Tuning a Helical Minibinder Against ATP Synthase Subunit Delta

The target is ATP synthase subunit delta from Bradymonadales, possibly a single domain of it. This subunit is part of the enzyme that makes most of a cell's ATP.

Target sequence: MAKVPVARRYARALLELATEAGKVDVLNTSLSWLGEAFAQSEELRQALLNPGVTLAERRRVIEALAAARGWDGLMRNFVMLLLDRDRLRYIEAIAEDFSAGVDMQAGRVRARVTSASPLDEGQIAEIKAALARKTGKEVLVETSVDESLIGGVVARVGGSIYDGSVRTRLKRMREAILNEV

The starting design is a 74-residue minibinder.

Starting design: EELTEKERRRDRKTYYIVAAYFDLAEGDFDEAQEALNEAKANMDDDDDETEEEYRRWFRRFQRRIRRRRRQRRQ

Predicted structure:
């Protein structure tokens, strides 16, 4: 997750406004879609960020998106403000930080879990449960594979790193067996 | 048409509310105050219940601007 301080400030300000307006979920849905659309579409990025496209043309693109997606007026005005302030280039980071703030309000935290080979659903559930115990929060797990890892699993939760290696699990299992006897 | 003017005032009010939050987040206190004043100028006096919620919000936000100004000076 990229750290862009301006985007965090905007996401926090918008979350505060959305909370007071009772529109957090509606905005989170619309922002998540737009952030993903920016990530995946060079065409959209060029249409909205290229200085060779006039401001009036960029506004028309935003209006078309708002109409096609059924955006709430608050969402539409937010995007228009970002355009007017030359901040729309941060929309991906803003959407990520907004979603993280929504999760935090709900007592959730995201964990990036990297493993040497793909994890099945049972393994993901075990990791989620272990991280939930350590953090005291509900954990949303995002997985990725990095074959360069020398076995085990690495989880990043906020600024903390947890190494859930196979050796650690075996050690705990051994200890549980020995202590029961 | 009357609904259309209501919609335009609501849209302008909402735009300036968003602008006020952004200006305050940037530490641009004069701009945040101007945006707040513009949002107030677009109040709809005919919608008493909703407009009272906005009036309470405006008072809270005004206090927030003043507090943030003092904090920067201190």
């Amino acid at each position: 997750m990229a750290k862009v301080p301006v985007a965090r400030r905007y996401a926090r300000a918008l979350l505060e406004l959305a909370t007071e307006a009772g529109k957090v979920d509606v905005l989170n849905t619309s922002l998540s879609w737009l952030g993903e659309a920016f990530a995946q579409s060079e065409e959209l990025r060029q249409a909205l960020l290229n200085p060779g496209v006039t401001l009036a043309e960029r506004r028309r693109v935003i209006e078309a998106l708002a109409a096609a997606r059924g955006w709430d007026g608050l969402m539409r005005n937010f995007v228009m403000l970002l355009l007017d302030r030359d901040r729309l280039r941060y929309i991906e980071a803003i959407a990520e930080d907004f979603s993280a703030g929504v999760d935090m309000q709900a007592g959730r935290v995201r964990a990036r879990v990297t493993s040497a080979s793909p994890l099945d659903e049972g393994q993901i559930a075990e990791i989620k449960a272990a991280l939930a115990r350590k953090t005291g929060k509900e954990v949303l797990v995002e997985t990725s594979v990095d074959e360069s890892l020398i076995g085990g699993v690495v989880a990043r939760v906020g600024g903390s790193i947890y190494d859930g290696s196979v050796r650690t699990r075996l050690k705990r299992m051994r200890e549980a067996i020995l202590n029961e006897v | 048409e009357e609904l259309t003017e209501k919609e335009r005032r609501r849209d302008r009010k909402t735009y300036y509310i968003v602008a006020a939050y952004f200006d305050l987040a940037e530490g641009d206190f004069d701009e945040a105050q101007e945006a707040l004043n513009e949002a107030k100028a677009n109040m709809d006096d005919d919608d008493d219940e909703t407009e009272e919620e906005y009036r309470r919000w405006f008072r809270r936000f005004q206090r927030r601007i003043r507090r943030r100004r003092r904090q920067r000076r201190q």

Every structure here is modelled, and every verdict on binding is computed from how a structure prediction model judges the interface; nothing has been measured.

In the model, the binder's helix 1 does most of the work. It lies against two helical stretches of the target, one running from V6 to E20 and the other from E63 to R87. The middle of the contact is greasy: binder residues T14, Y15, V18, Y21 and F22 rest against target residues that include Y10, L17, L74, F78 and L81. Charged and polar pairs surround it. Binder D11 forms a salt bridge with target R76 and hydrogen bonds with N77, one of them through D11's own backbone. Binder D23 pairs with target R85, and binder E26 with R9 and R87. Binder Y15 and Y21 add hydrogen bonds to target D84 and E20. From helix 3, binder W57 hydrogen-bonds to target E20, and binder R64 forms salt bridges with E16 and E20.

Each variant below is compared with the reference, meaning the best design so far. A mutation is carried forward only when its variant becomes the new reference.

Variant 1. Two mutations on helix 1 come together: D to R at position 11 and F to V at position 22. The pair is strongly favored by the calculation and becomes the new reference. D11 gives up its salt bridge with target R76 and its hydrogen bonds to N77; R11 instead pairs with target E63, while lying along R76 despite the like charge. V22, smaller than F22, keeps Y10 and L81 but loses A13 and F78. The pair is judged as a unit, so neither mutation can claim the gain.

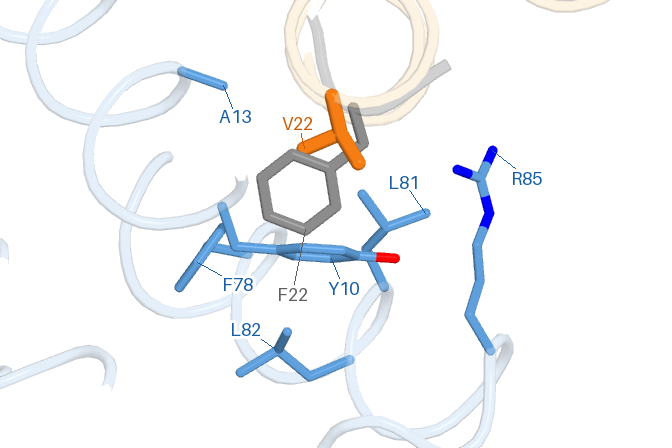
Close-up of F22V, with the old side chain in gray, the new one in orange and target residues, including Y10, F78 and L81, in blue. Each close-up shows one of several predicted models, with close polar atoms joined by dashes; the discussion ignores those that don't recur across predictions.

Variant 2. The mutation is A to T at position 19, on helix 1. It is predicted to impair binding, so the reference keeps A19. The small alanine sits snugly against target L81, whereas T19 makes only loose contact with L81 and R85. Nearby, binder T14 gains contact with target N77, but E26 no longer rests against Y10. A likely reason is that the larger, more polar threonine suits this close, greasy spot less well.

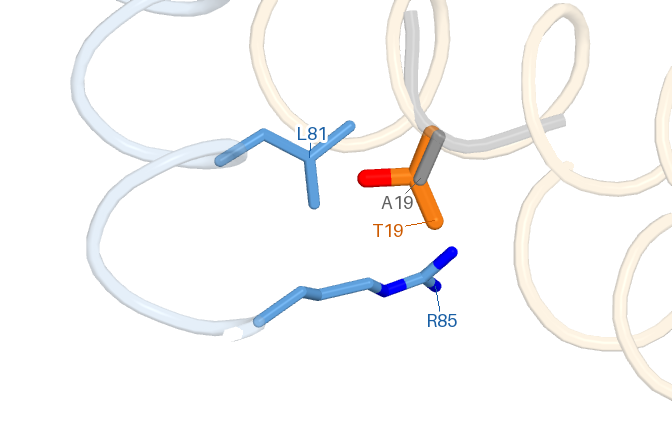
Close-up of A19T beside target residues L81 and R85.

Variant 3. Two mutations come together: R to F at position 11 and V to Y at position 22. The modelled interface deteriorates badly, and the reference stands. R11 had its salt bridge with target E63, and V22 its contacts with Y10 and L81; with both positions changed, the model no longer places either new side chain reliably. F11 cannot form a salt bridge, which may contribute, but the test does not separate the two mutations.

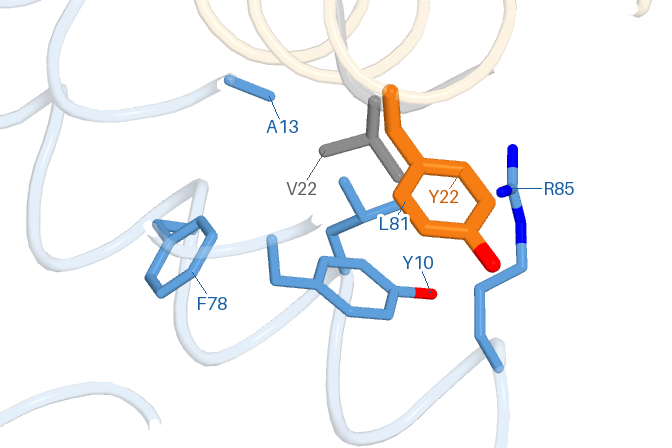
Close-up of V22Y near target residues Y10, A13, F78, L81 and R85.

Variant 4. The mutation is R to F at position 64, on helix 3. It is predicted to be very harmful and is dropped. R64 bridges to target E16 and E20, two acids on the same helix; F64 has no lasting contact with the target. On helix 1, binder T14 loses its hold on target L74 while gaining a hydrogen bond to N77, and Y21 no longer rests against E20. The simplest inference is that an uncharged ring cannot replace a positive charge facing two negative ones.

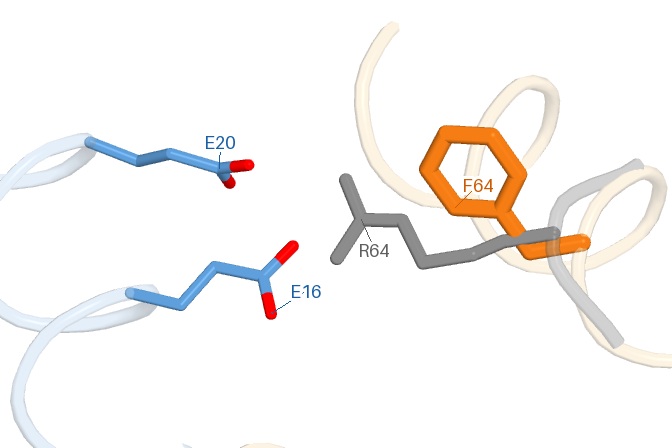
Close-up of R64F facing target residues E16 and E20.

Variant 5. The mutation is T to I at position 14, on helix 1. It is predicted to improve binding, and I14 joins R11 and V22 in the reference. T14 touches target L74 alone; I14 covers both L74 and N77. Binder E26 loses its contact with target Y10, though the overall verdict is still a gain. Isoleucine is larger and more hydrophobic than threonine, which probably suits a site beside a leucine.

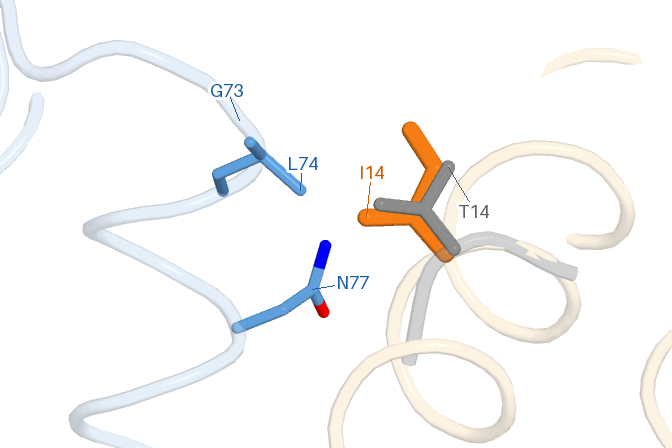
Close-up of T14I against target residues G73, L74 and N77.

Variant 6. The mutation is I to T at position 17, on helix 1. It is predicted to be harmless, with no real change either way, so the reference keeps I17. Both side chains rest against target L17, and the neighboring binder residue V18 picks up contact with L81. Threonine is more polar but keeps a methyl group, which may be enough for this single contact.

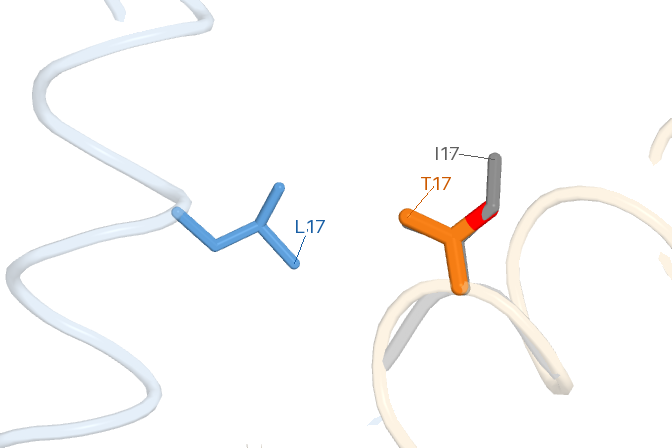
Close-up of I17T at target residue L17.

Variant 7. The mutation is V to E at position 18, on helix 1. It is strongly disfavored by the calculation and goes no further. V18 sits against target L17 and F78. E18 touches more, adding L74 and N77 and a hydrogen bond from its side chain to the backbone of F78, while binder Y21 lets go of target E20. More contacts do not mean a better score here; a plausible reason is the cost of placing a negative charge among hydrophobic residues.

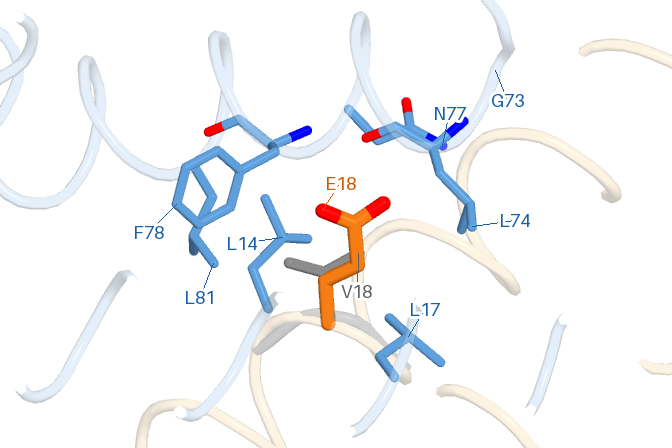
Close-up of V18E among target residues that include L17, L74, N77, F78 and L81.

Variant 8. The mutation is V to I at position 18. The modelled interaction gets neither stronger nor weaker, and the reference keeps V18. I18 holds on to target L17 and F78 and reaches L74, N77 and L81 as well. The longer side chain fits without a penalty, but its added contacts bring no predicted benefit, and the contacts alone do not say why.

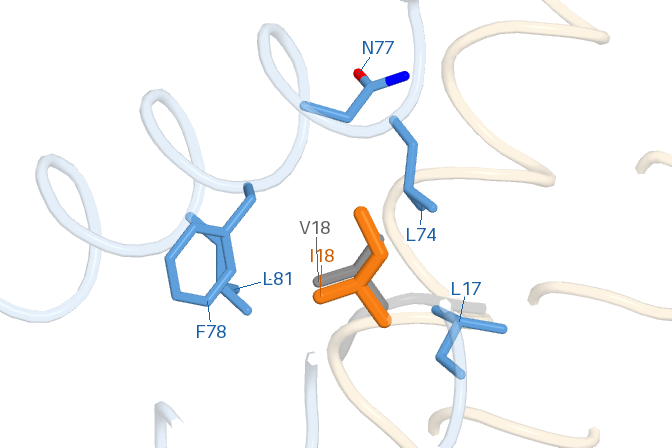
Close-up of V18I with target residues L17, L74, N77, F78 and L81.

Variant 9. The mutation is V to L at position 18. It is predicted to be very harmful, and V18 stays. L18 touches target L17, L74, N77 and F78, yet contacts around it disappear: binder A19 leaves L81, Y21 leaves E20, and R64 loses its salt bridge with E20. Leucine is as hydrophobic as isoleucine and the same size, so shape is the likelier issue: valine and isoleucine branch right next to the backbone, and leucine branches farther out.

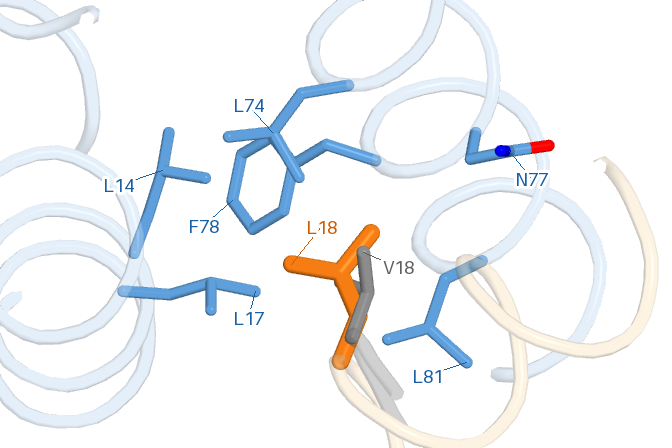
Close-up of V18L with target residues L14, L17, L74, N77, F78 and L81.

Variant 10. The mutation is R to G at position 11, on helix 1. It is predicted to impair binding, so R11 remains. The salt bridge with target E63 and the contact along R76 both vanish, leaving G11 with only a faint touch on N77. Glycine has no side chain to reach the acid, and it also tends to loosen helices. This test changes position 11 alone, and it supports arginine there.

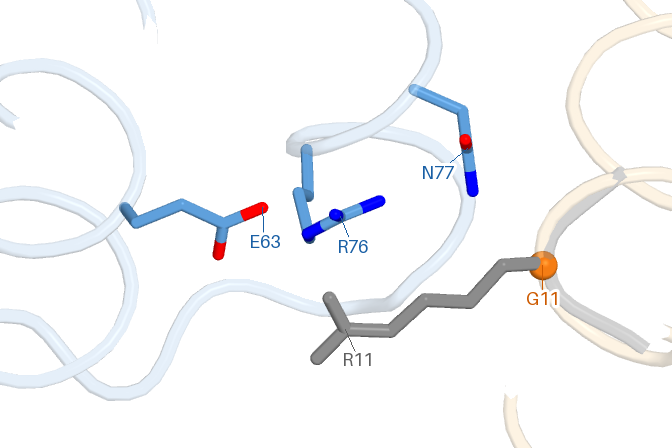
Close-up of R11G near target residues E63, R76 and N77.

Variant 11. Two mutations come together: V to I at position 18 and E to A at position 51, on helix 3. The modelled interface holds level, and neither is adopted. I18 again spreads over target L17, L74, N77, F78 and L81, while binder V22 loses its contact with L81. Position 51 has no lasting contact with the target before or after, so little effect on the interface would be expected from it.

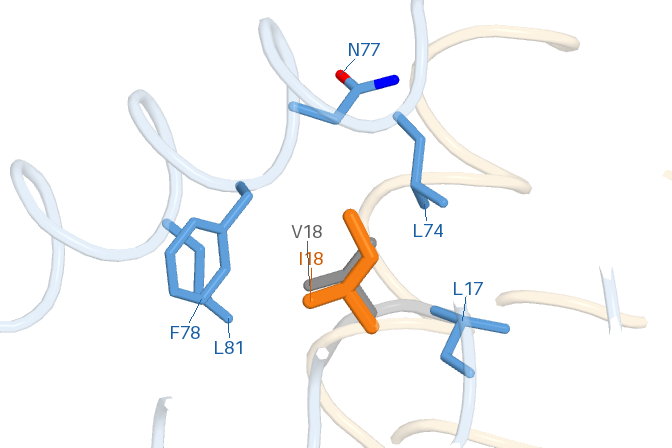
Close-up of V18I, from the variant that also carries E51A, with target residues L17, L74, N77, F78 and L81.

Variant 12. V to I at position 18 returns, now with D to E at position 48, in a loop. The pair is predicted to be neutral, and the reference is unchanged. I18 makes the same broad set of contacts as before. D48 and E48 are both negatively charged, and neither settles against the target.

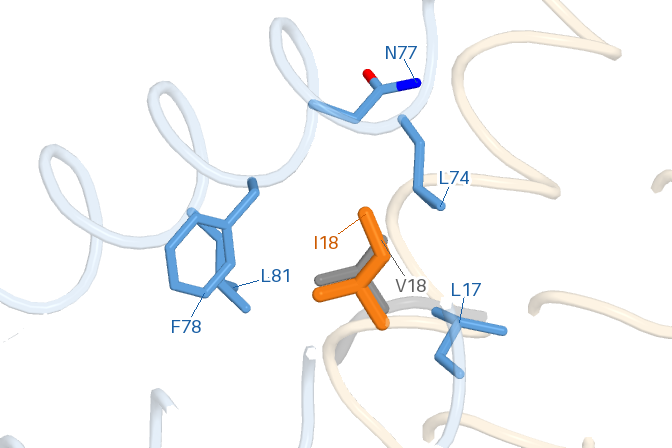
Close-up of V18I, from the variant that also carries D48E, with target residues L17, L74, N77, F78 and L81.

Variant 13. The mutation is E to A at position 51, this time alone. The calculation neither favors nor disfavors it, and E51 is kept. Removing the negative charge costs no contact with the target, because this helix 3 residue makes no lasting one in the reference.

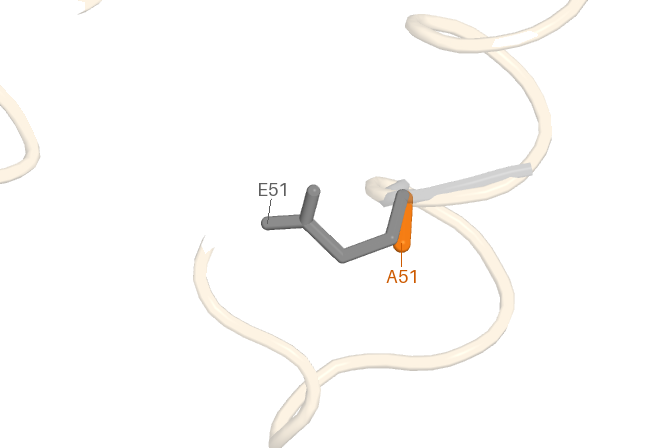
Close-up of E51A, where no target residue is close enough to be drawn.

Variant 14. The mutation is E to D at position 26, on helix 1. It is disfavored by the calculation, and E26 stays. Both acids form a salt bridge with target R9, but E26 also rests against that arginine and D26 does not. The charge is unchanged, so the shorter side chain is the probable cause.

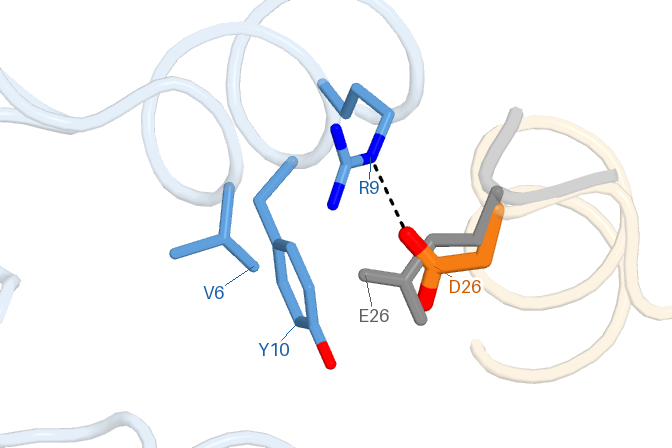
Close-up of E26D near target residues V6, R9 and Y10.

Variant 15. The mutation is Y to K at position 15, on helix 1. The modelled interaction gets far weaker, and Y15 is retained. Y15 lies against target N77, M80 and L81 and hydrogen-bonds to D84; K15 keeps just a slight touch on N77. Binder E26 also trades its salt bridge with target R9 for a hydrogen bond to Y10. Lysine carries a charge but no aromatic ring, which probably makes it a poor substitute beside M80 and L81.

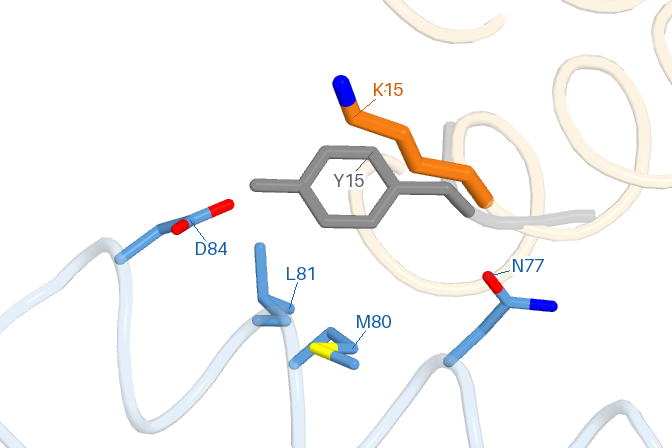
Close-up of Y15K with target residues N77, M80, L81 and D84.

Variant 16. Two helix 1 mutations come together: Y to M at position 15 and A to Q at position 25. They are predicted to be very harmful as a pair, and both are discarded. The model gives no trustworthy placement for either new side chain. M15 is hydrophobic but lacks the ring and hydroxyl of tyrosine, a possible factor. A25 only grazes target R9 and A13 in the reference, yet Q25 cannot be cleared of blame.

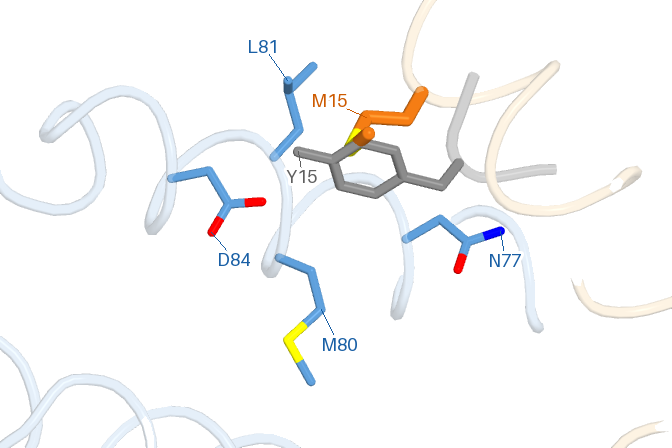
Close-up of Y15M with target residues N77, M80, L81 and D84.

Variant 17. The mutation is R to N at position 60, on helix 3. It is predicted to make no difference, and R60 remains. Neither side chain forms a lasting contact with the target, so exchanging a positive charge for a neutral polar group leaves the modelled interface as it was.

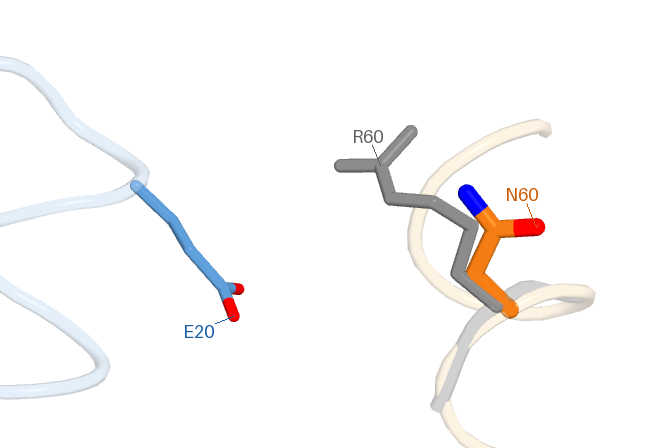
Close-up of R60N, with target residue E20 nearby.

The best design overall is therefore the reference set by variant 5. It differs from the start by D11R, T14I and F22V, and the calculation favors it strongly over the starting design, with a confidently modelled interface.

Final design: EELTEKERRRRRKIYYIVAAYVDLAEGDFDEAQEALNEAKANMDDDDDETEEEYRRWFRRFQRRIRRRRRQRRQ

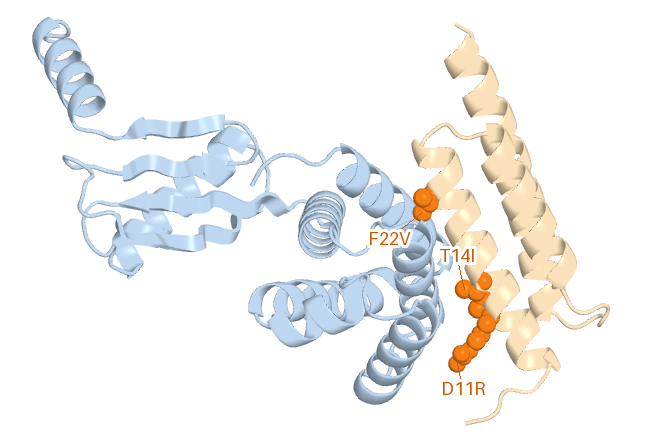
The whole final complex, with the target in pale blue, the binder in pale orange and the side chains that differ from the start as orange spheres.

What the predictions favor is a helix whose greasy face fits the target closely and whose charges meet their opposites at the edges. Position 15 carries much of the interface: it calls for tyrosine, which combines contact with N77, M80 and L81 and a hydrogen bond to D84. Lysine fails there, and methionine fails in a variant that also changed position 25. Position 14 favors a hydrophobic side chain such as isoleucine against L74. Position 18 accepts valine or isoleucine beside L17 and F78, but not leucine or a charged glutamate. Position 19 favors small alanine over threonine, and position 17 tolerates either isoleucine or threonine against L17.

Among the charged positions, 64 needs a positive side chain for E16 and E20, at least as judged against phenylalanine. Position 26 favors glutamate over the shorter aspartate for R9. Position 11 favors arginine, which reaches E63, over glycine. Its advantage over the original aspartate is less certain, since that change arrived with F22V. Valine at position 22 is likewise part of a favored pair, never tested by itself.

The main things to avoid are charge in the greasy center, bulk where the fit is tight and the loss of salt bridges at the rim. Counting contacts is not enough, as position 18 shows. Changes at positions 48, 51 and 60, away from lasting contact, are predicted to matter little. Binder Y21, D23 and W57 also touch the target in the final model, but they were never varied, so their importance remains open.